# Design review: a minibinder for a Clostridium TetR regulator

This site on a putative TetR family transcriptional regulator from Clostridium poses a problem of mixed chemistry. Its helices are rich in acidic side chains, with basic and hydrophobic ones scattered among them, so a binder has to accommodate both charges while covering nonpolar surface. All structures and binding outcomes here are computed predictions, not laboratory measurements.

Target sequence: MAKAFTDEEKDIIKNKLKLAARECASKYGMKKTTVDELAKEVGISKGAFYIFYDSKELLFFEMMEDLHEEIYTNAARALIESEGEEESDRLAKAFMTALKSMAENNLMYFLENEIEFLLRKIPKEVKEKHYHSDDFHIKELMELTNFKFSVSYEVASAVVRALILTASKRKEIGEDFDEVIWILVKGACENMLKR

Starting binder, 84 residues: SEEERRADEQLRLFLKTLNAFRAFMKTYRESPDGKMNGKLLKALTDFREAYAAFVAFGGKSAYLKERAETLRVIVEYKARKAAQ

Folding the sequences together gives this model.
């Protein structure tokens, strides 16, 4: 007879698997990570993995959703804590906080290079229930505030992607990195907001 | 072992607390300008109860402490907006 897991046992193992996926994404990337490796990290068999996720890609998708929730949470708090400041400063601080969250998790590579492959493997029904595009961050911030934007969502999303790509190049930018990124982010925020 | 069993219980309480936080934030995102509603209040209550249990069990987490502070900030913000 197959052993049944309680809902609490499943939750524990799913979260251990998501932590393992996050670590693997930061070190090797999703494509080089195997189900066997993930299962061993958590202390379950390869066969038992499929009790929790139908595929490796679904696990990484859920890990990505957890990351997006963390980024939104930190940005939302930054906006609330900067209440009363200039709108462009508030938006820039929220975006800088989001960038810091991404950098601290060492997930820039995964987000830039493996997302498109991941999304092609995810069932359409799953994707339709969740937001998973580059404009996710700007749309969420826009909904949190009454800021008026002078550019389309498509342009704002592209600007955000450009800033993320630039922020992934700390070594190439050099020792003034933090100041440079602030100037770029603040300038973008000023020019994307209506006066 | 007893050590493993205790660690699993601490992780269970941590995850219960984190799940309540995520329920709060999911509801908050749906209507950030909205008033404290019953759904948010339930999630806040669930978070507070689970966090207290986690701490009572001996759990220590800077991560959960930061999430508790975030909830406080959001709740106070909504209270200020309701007074306007």
């Amino acid at each position: 007879m197959a052993k049944a897991f309680t809902d609490e046992e499943k939750d524990i193992i799913k979260n251990k698997l998501k932590l393992a996926a996050r670590e693997c994404a930061s070190k090797y990337g999703m494509k080089k990570t195997t189900v066997d490796e993930l299962a061993k990290e958590v202390g379950i068999s390869k066969g038992a993995f499929y009790i929790f996720y139908d595929s490796k890609e679904l696990l990484f998708f859920e890990m990505m959703e957890d990351l997006h929730e963390e980024i939104y949470t930190n940005a939302a708090r930054a906006l609330i804590e900067s209440e009363g400041e200039e709108e462009s400063d508030r938006l820039a601080k929220a975006f800088m906080t989001a960038l810091k969250s991404m950098a601290e998790n060492n997930l820039m590579y995964f987000l830039e290079n493996e997302i498109e492959f991941l999304l092609r493997k995810i069932p359409k029904e799953v994707k339709e229930k969740h937001y998973h595009s580059d404009d996710f961050h700007i749309k969420e911030l826009m909904e949190l505030t009454n800021f008026k934007f002078s550019v389309s969502y498509e342009v704002a999303s592209a600007v955000v992607r450009a800033l993320i790509l630039t922020a992934s190049k700390r070594k190439e930018i050099g020792e003034d990195f933090d100041e440079v990124i602030w100037i770029l982010v603040k300038g973008a925020c000023e020019n994307m907001l209506k006066r | 072992s007893e050590e493993e069993r205790r660690a699993d219980e601490q992780l269970r309480l941590f995850l219960k607390t984190l799940n309540a936080f995520r329920a709060f934030m999911k509801t908050y995102r749906e209507s950030p300008d909205g008033k404290m509603n019953g759904k948010l209040l339930k999630a806040l209550t669930d978070f507070r109860e689970a966090y207290a249990a986690f701490v009572a069990f001996g759990g220590k987490s800077a991560y959960l402490k930061e999430r508790a502070e975030t909830l406080r900030v959001i709740v106070e913000y909504k209270a200020r907006k309701a007074a306007q």

The binder faces the target with helices 1 and 3. Each trial changes binder residues in the current lead, initially the starting design.

## The contact faces of helices 1 and 3

In trial 1, E66P+E69Y+I74V is predicted to be highly detrimental to binding. On helix 3, binder Glu66 originally forms a salt bridge with target Arg77, binder Glu69 rests against that arginine, and binder Ile74 grazes target Ile80. The variant has no reliable placement. Proline removes a charge and may distort the helix, though its share of the damage is unknown.

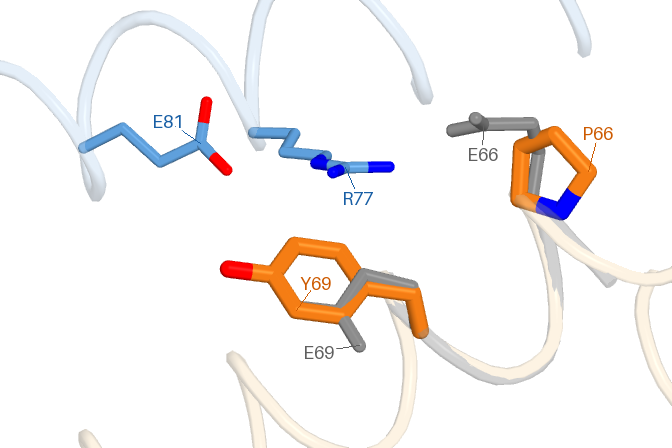
E69Y and E66P are overlaid on the earlier pose near target Arg77 and Glu81, with old side chains gray, new ones orange and target residues blue. Dashes in these pictures mark polar contacts in a single prediction; the text follows the consensus of the predictions, so the two can differ.

With M25K+E66N in place in trial 2, the modelled binder falls far short of the current lead. Binder Met25 on helix 1 lies against target Tyr72 and Thr73, where lysine would plausibly bury a charge. Asparagine at binder position 66 cannot keep the salt bridge to target Arg77. No dependable complex emerges, and either change could be responsible.

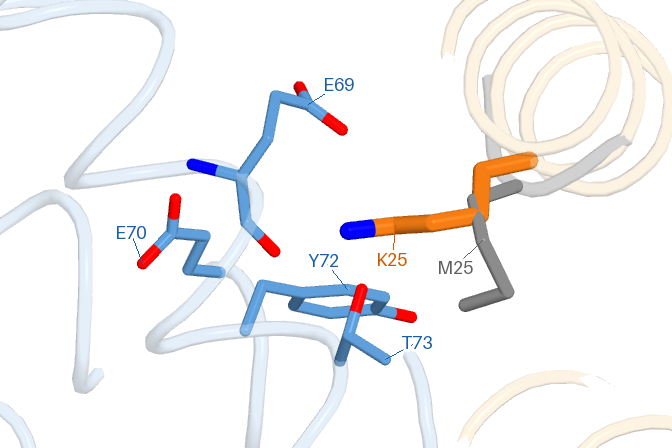
M25K is overlaid on the earlier pose beside target Glu69, Glu70, Tyr72 and Thr73.

The R12H+R67Y+I74R variant in trial 3 loses much of its predicted affinity. Binder Arg12 on helix 1 pairs with target Glu8, while binder Arg67 and Ile74 on helix 3 only brush the target. The new contacts are uncertain, but histidine probably weakens the ion pair, and arginine may be a poor neighbor for hydrophobic target Ile80.

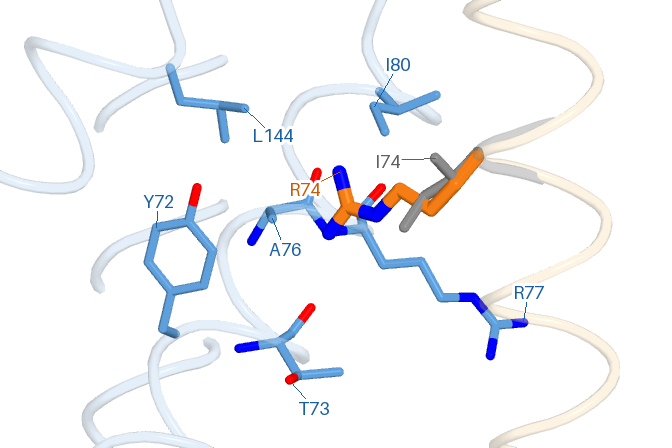
I74R is overlaid on the earlier pose among target Thr73, Ala76, Arg77, Ile80 and Leu144.

## The interface margin and helix 3

In trial 4, the computed effect of Q10E+T45I+I74V on binding is strongly favorable. Binder positions 10 (helix 1) and 45 (helix 2) make no lasting target contact before or after, and binder Val74 skims target Ile80 as isoleucine does. Elsewhere, binder Arg22 gains a hydrogen bond to target Asn15 but nears target Arg22, binder Arg29 meets target His137, and binder Tyr77 leaves target Glu83. These contacts do not clearly explain the gain. All three changes carry forward.

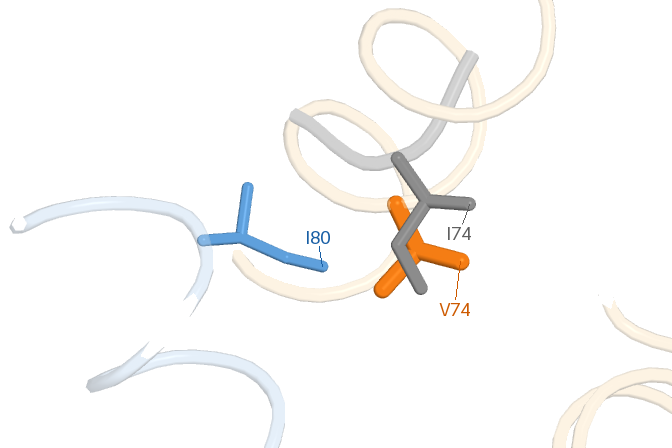
I74V is shown beside target Ile80.

In trial 5, the R5A+E69R variant is predicted to perform better than the current lead. Binder position 5 on helix 1 has no stable contact either way. Binder Arg69 still lies against target Arg77, now with like charges close together. The pose shifts, however: binder Asp8 pairs with target Lys16, and binder Arg22 leaves target Asn15, Lys18 and Arg22 to pair with target Glu69. That rearrangement may outweigh the local repulsion. This variant becomes the current lead.

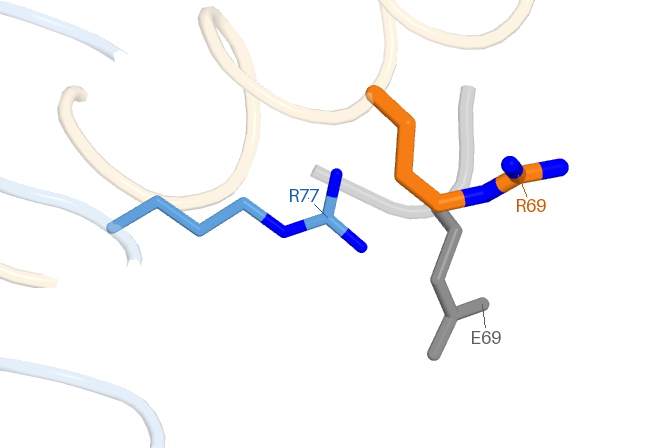
E69R is shown beside target Arg77.

Applied in trial 6, N19D+R69E is predicted to harm binding severely. Binder Asn19 on helix 1 sits just within reach of target Asp11, so aspartate could introduce repulsion. Glutamate at binder position 69 looks complementary to target Arg77, yet the variant cannot be placed reliably. Earlier leads dock with that glutamate, so it may not be the sole cause.

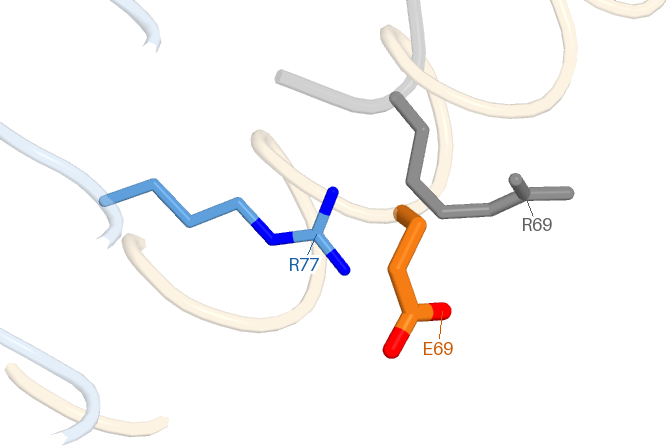
R69E is shown next to target Arg77.

## Helix 1 packing and the polar middle of helix 3

With L11Y+F21L+E66K in trial 7, the binder is expected to underperform the current lead. On helix 1, binder Tyr11 keeps leucine's contact with target Asn15 but trades target Ile12 for Leu19. Binder Leu21 loses phenylalanine's packing against target Thr73, which binder Leu71 and Val74 now meet. Binder Lys66 gives up the salt bridge to target Arg77, and binder Arg69 loses its packing there. The new contacts apparently fail to compensate.

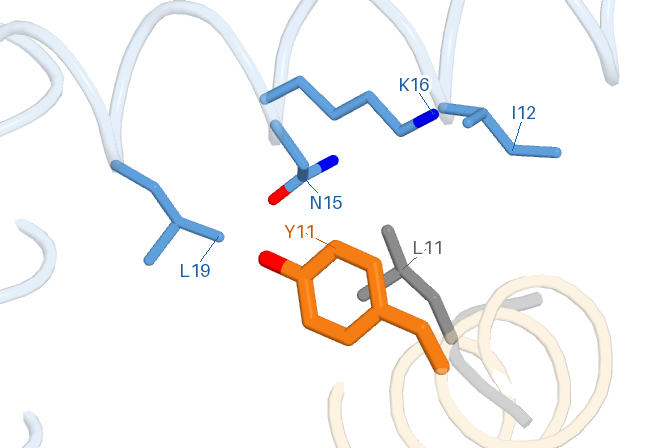
L11Y is shown among target Ile12, Asn15, Lys16 and Leu19.

The A5D+R67Q+T70A variant in trial 8 suffers a large loss of predicted affinity. In the current lead, binder Arg67 forms a salt bridge with target Glu70 and a hydrogen bond with target Thr73, while binder Thr70 hydrogen-bonds to target Arg77. Glutamine and alanine retain some packing but none of these bonds, a likely cost. Binder position 5 stays out of steady contact, and binder Asp8 loses its pairing with target Lys16.

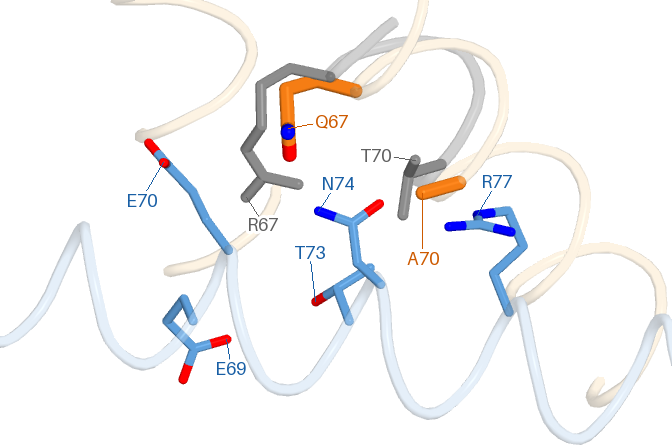
T70A and R67Q are shown with target Glu69, Glu70, Thr73, Asn74 and Arg77.

## The tyrosines and the acidic patch

In trial 9, the modelled effect of Y63R+Y77L is strongly detrimental. On helix 3, binder Tyr63 hydrogen-bonds to target Arg22 and Glu70. Binder Tyr77 covers target Ile80 and Leu144 and bonds to the latter's backbone. The variant finds no convincing pose. Arginine may be repelled by target Arg22, and leucine lacks tyrosine's reach and hydroxyl.

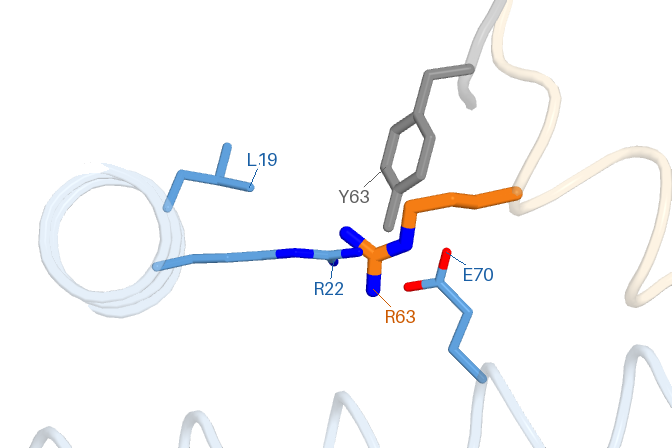
Y63R is overlaid on the earlier pose near target Leu19, Arg22 and Glu70.

In trial 10, the R12N+R22K+R67N variant is computed to perform far worse than the current lead. Each replaced arginine engages target acids: binder Arg12 pairs with target Glu8, binder Arg22 with target Asp66 and Glu69, and binder Arg67 with target Glu70. Asparagine removes the charge, while lysine keeps it without arginine's broad bonding group. Weaker pairing plausibly explains why no clear binding mode remains.

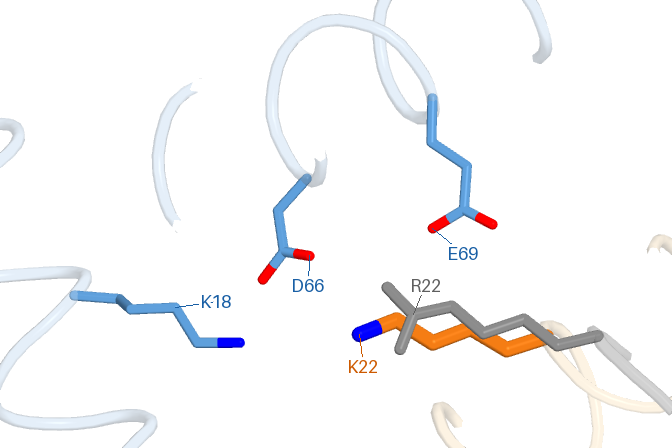
R22K is overlaid on the earlier pose near target Lys18, Asp66 and Glu69.

Applied in trial 11, E66Q+R67L is predicted to be very damaging to binding. Binder Glu66 and Arg67 offer opposite charges to target Arg77 and Glu70, respectively. The changes neutralize both, and leucine cannot hydrogen-bond to target Thr73 through its side chain. The resulting pose is uncertain, perhaps because this charge pattern helps align helix 3.

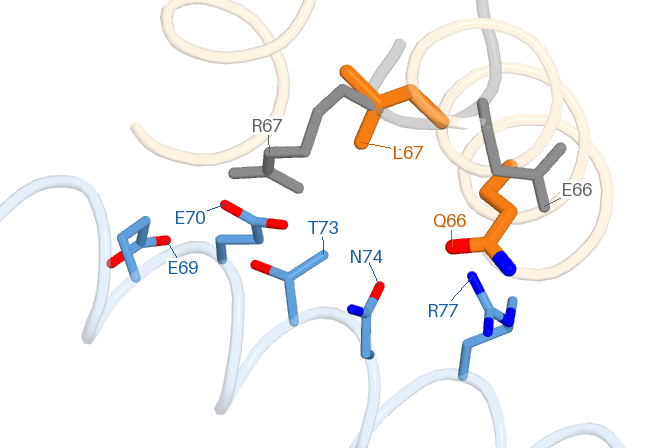
E66Q and R67L are shown with target Glu69, Glu70, Thr73, Asn74 and Arg77.

With L18I+Y63F in trial 12, the modelled binder trails the current lead by a wide margin. Binder Leu18 on helix 1 only grazes target Glu69. Phenylalanine at binder position 63 keeps the ring but lacks the hydroxyl for bonding to target Arg22 and Glu70. That is a plausible reason for the unresolved pose, although branched isoleucine could also disturb helix 1.

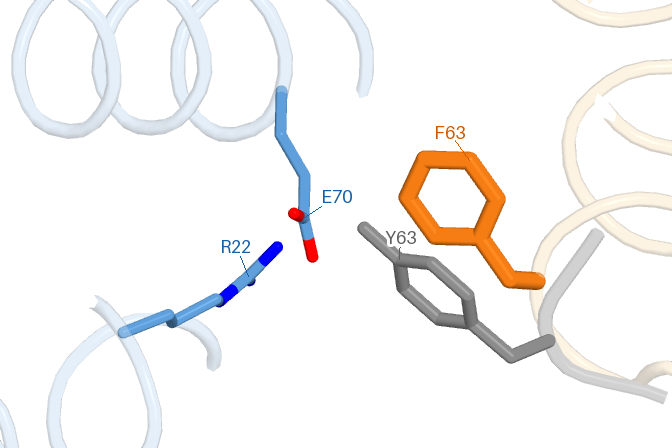
Y63F is shown beside target Arg22 and Glu70.

## Around target Thr73 and Arg77

The L11V+T70E variant in trial 13 drops sharply in predicted affinity. Binder Leu11 rests on target Ile12 and Asn15, and binder Thr70 fits against target Thr73 and Arg77. Valine may be too short, while glutamate may be too large despite its potential attraction to arginine. Without a trustworthy pose, both explanations remain tentative.

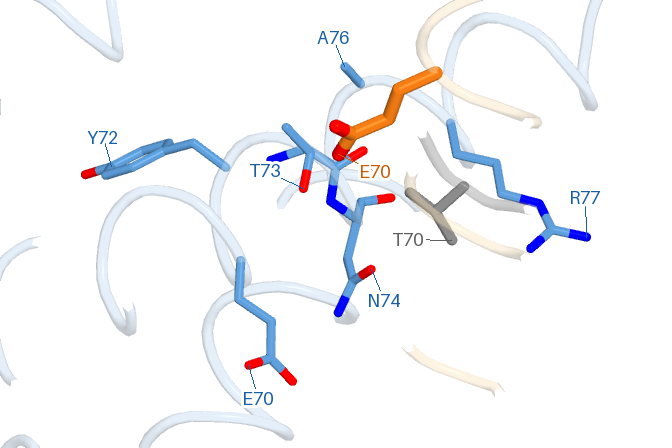
T70E is overlaid on the earlier pose among target Glu70, Thr73, Asn74 and Arg77.

In trial 14, the predicted effect of R67Y+Y77I is strongly unfavorable. Tyrosine at binder position 67 cannot reproduce the salt bridge to target Glu70. Isoleucine at binder position 77 remains hydrophobic but has no hydroxyl for the backbone of target Leu144. Either loss could contribute to the lack of a well-defined complex.

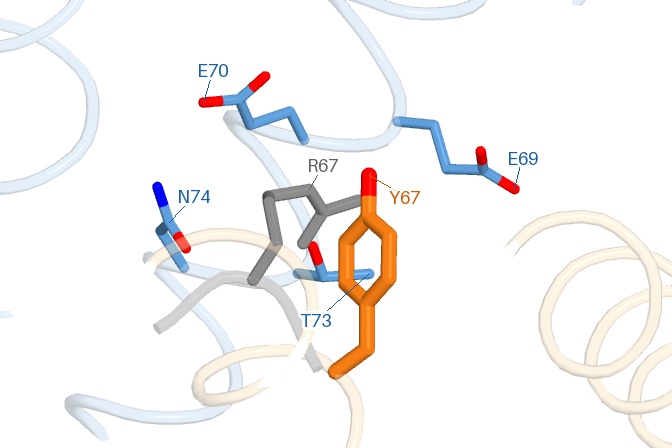
R67Y is overlaid on the earlier pose near target Glu69, Glu70, Thr73 and Asn74.

In trial 15, the F21Y+R69E variant is expected to bind far worse than the current lead. Binder Phe21 lies against target Thr73, where an added hydroxyl may be hard to accommodate. Replacing binder Arg69 beside target Arg77 might also undo the earlier pose shift. The variant's placement is unreliable, and the two effects cannot be separated.

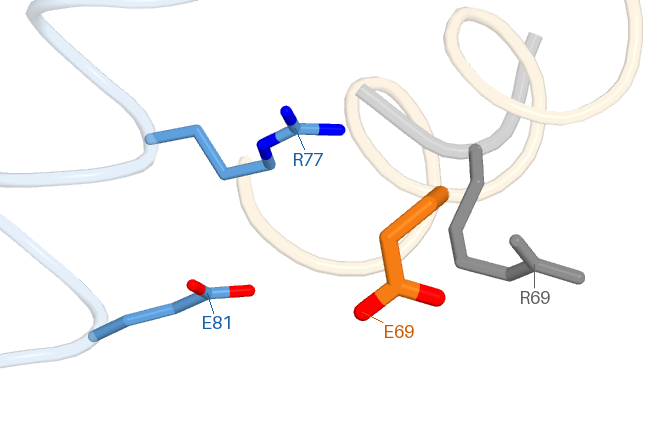
R69E is shown with target Arg77 and Glu81.

## The whole interface

The best design is the trial 5 variant, which carries R5A+Q10E+T45I+E69R+I74V. It is predicted to bind far better than the start, with a confidently modelled interface.

Final sequence: SEEEARADEELRLFLKTLNAFRAFMKTYRESPDGKMNGKLLKALIDFREAYAAFVAFGGKSAYLKERARTLRVVVEYKARKAAQ

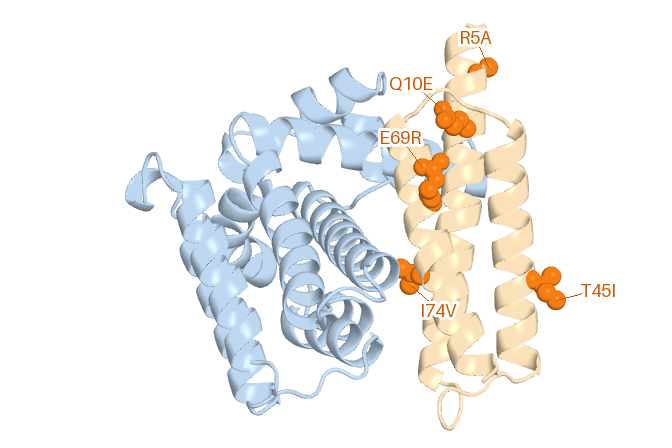
The final complex shows the target in pale blue and the binder in pale orange, with side chains that differ from the start as orange spheres.

On helix 1, the predictions favor binder Arg12, Lys16, Arg22 and Arg29 facing target acids, and binder Asp8 facing target Lys16. Hydrophobic binder Leu11 and Leu15 cover target Ile12 and Asn15, and binder Phe21 covers target Thr73.

On helix 3, they favor hydrogen-bonding tyrosines at binder positions 63 and 77, an acid at 66 for target Arg77, arginine at 67 for target Glu70, and a compact threonine at 70. Small hydrophobic residues at binder positions 73 and 74 suit target Ile80. Arginine at binder position 69 belongs to the favored combination despite neighboring target Arg77, so a charge is best judged within the whole pose.

The predictions disfavor combinations that strip these salt bridges or hydroxyls, put proline in helix 3, or add charge at binder positions 25 or 74. Because every trial combines changes, each single-residue preference remains an inference.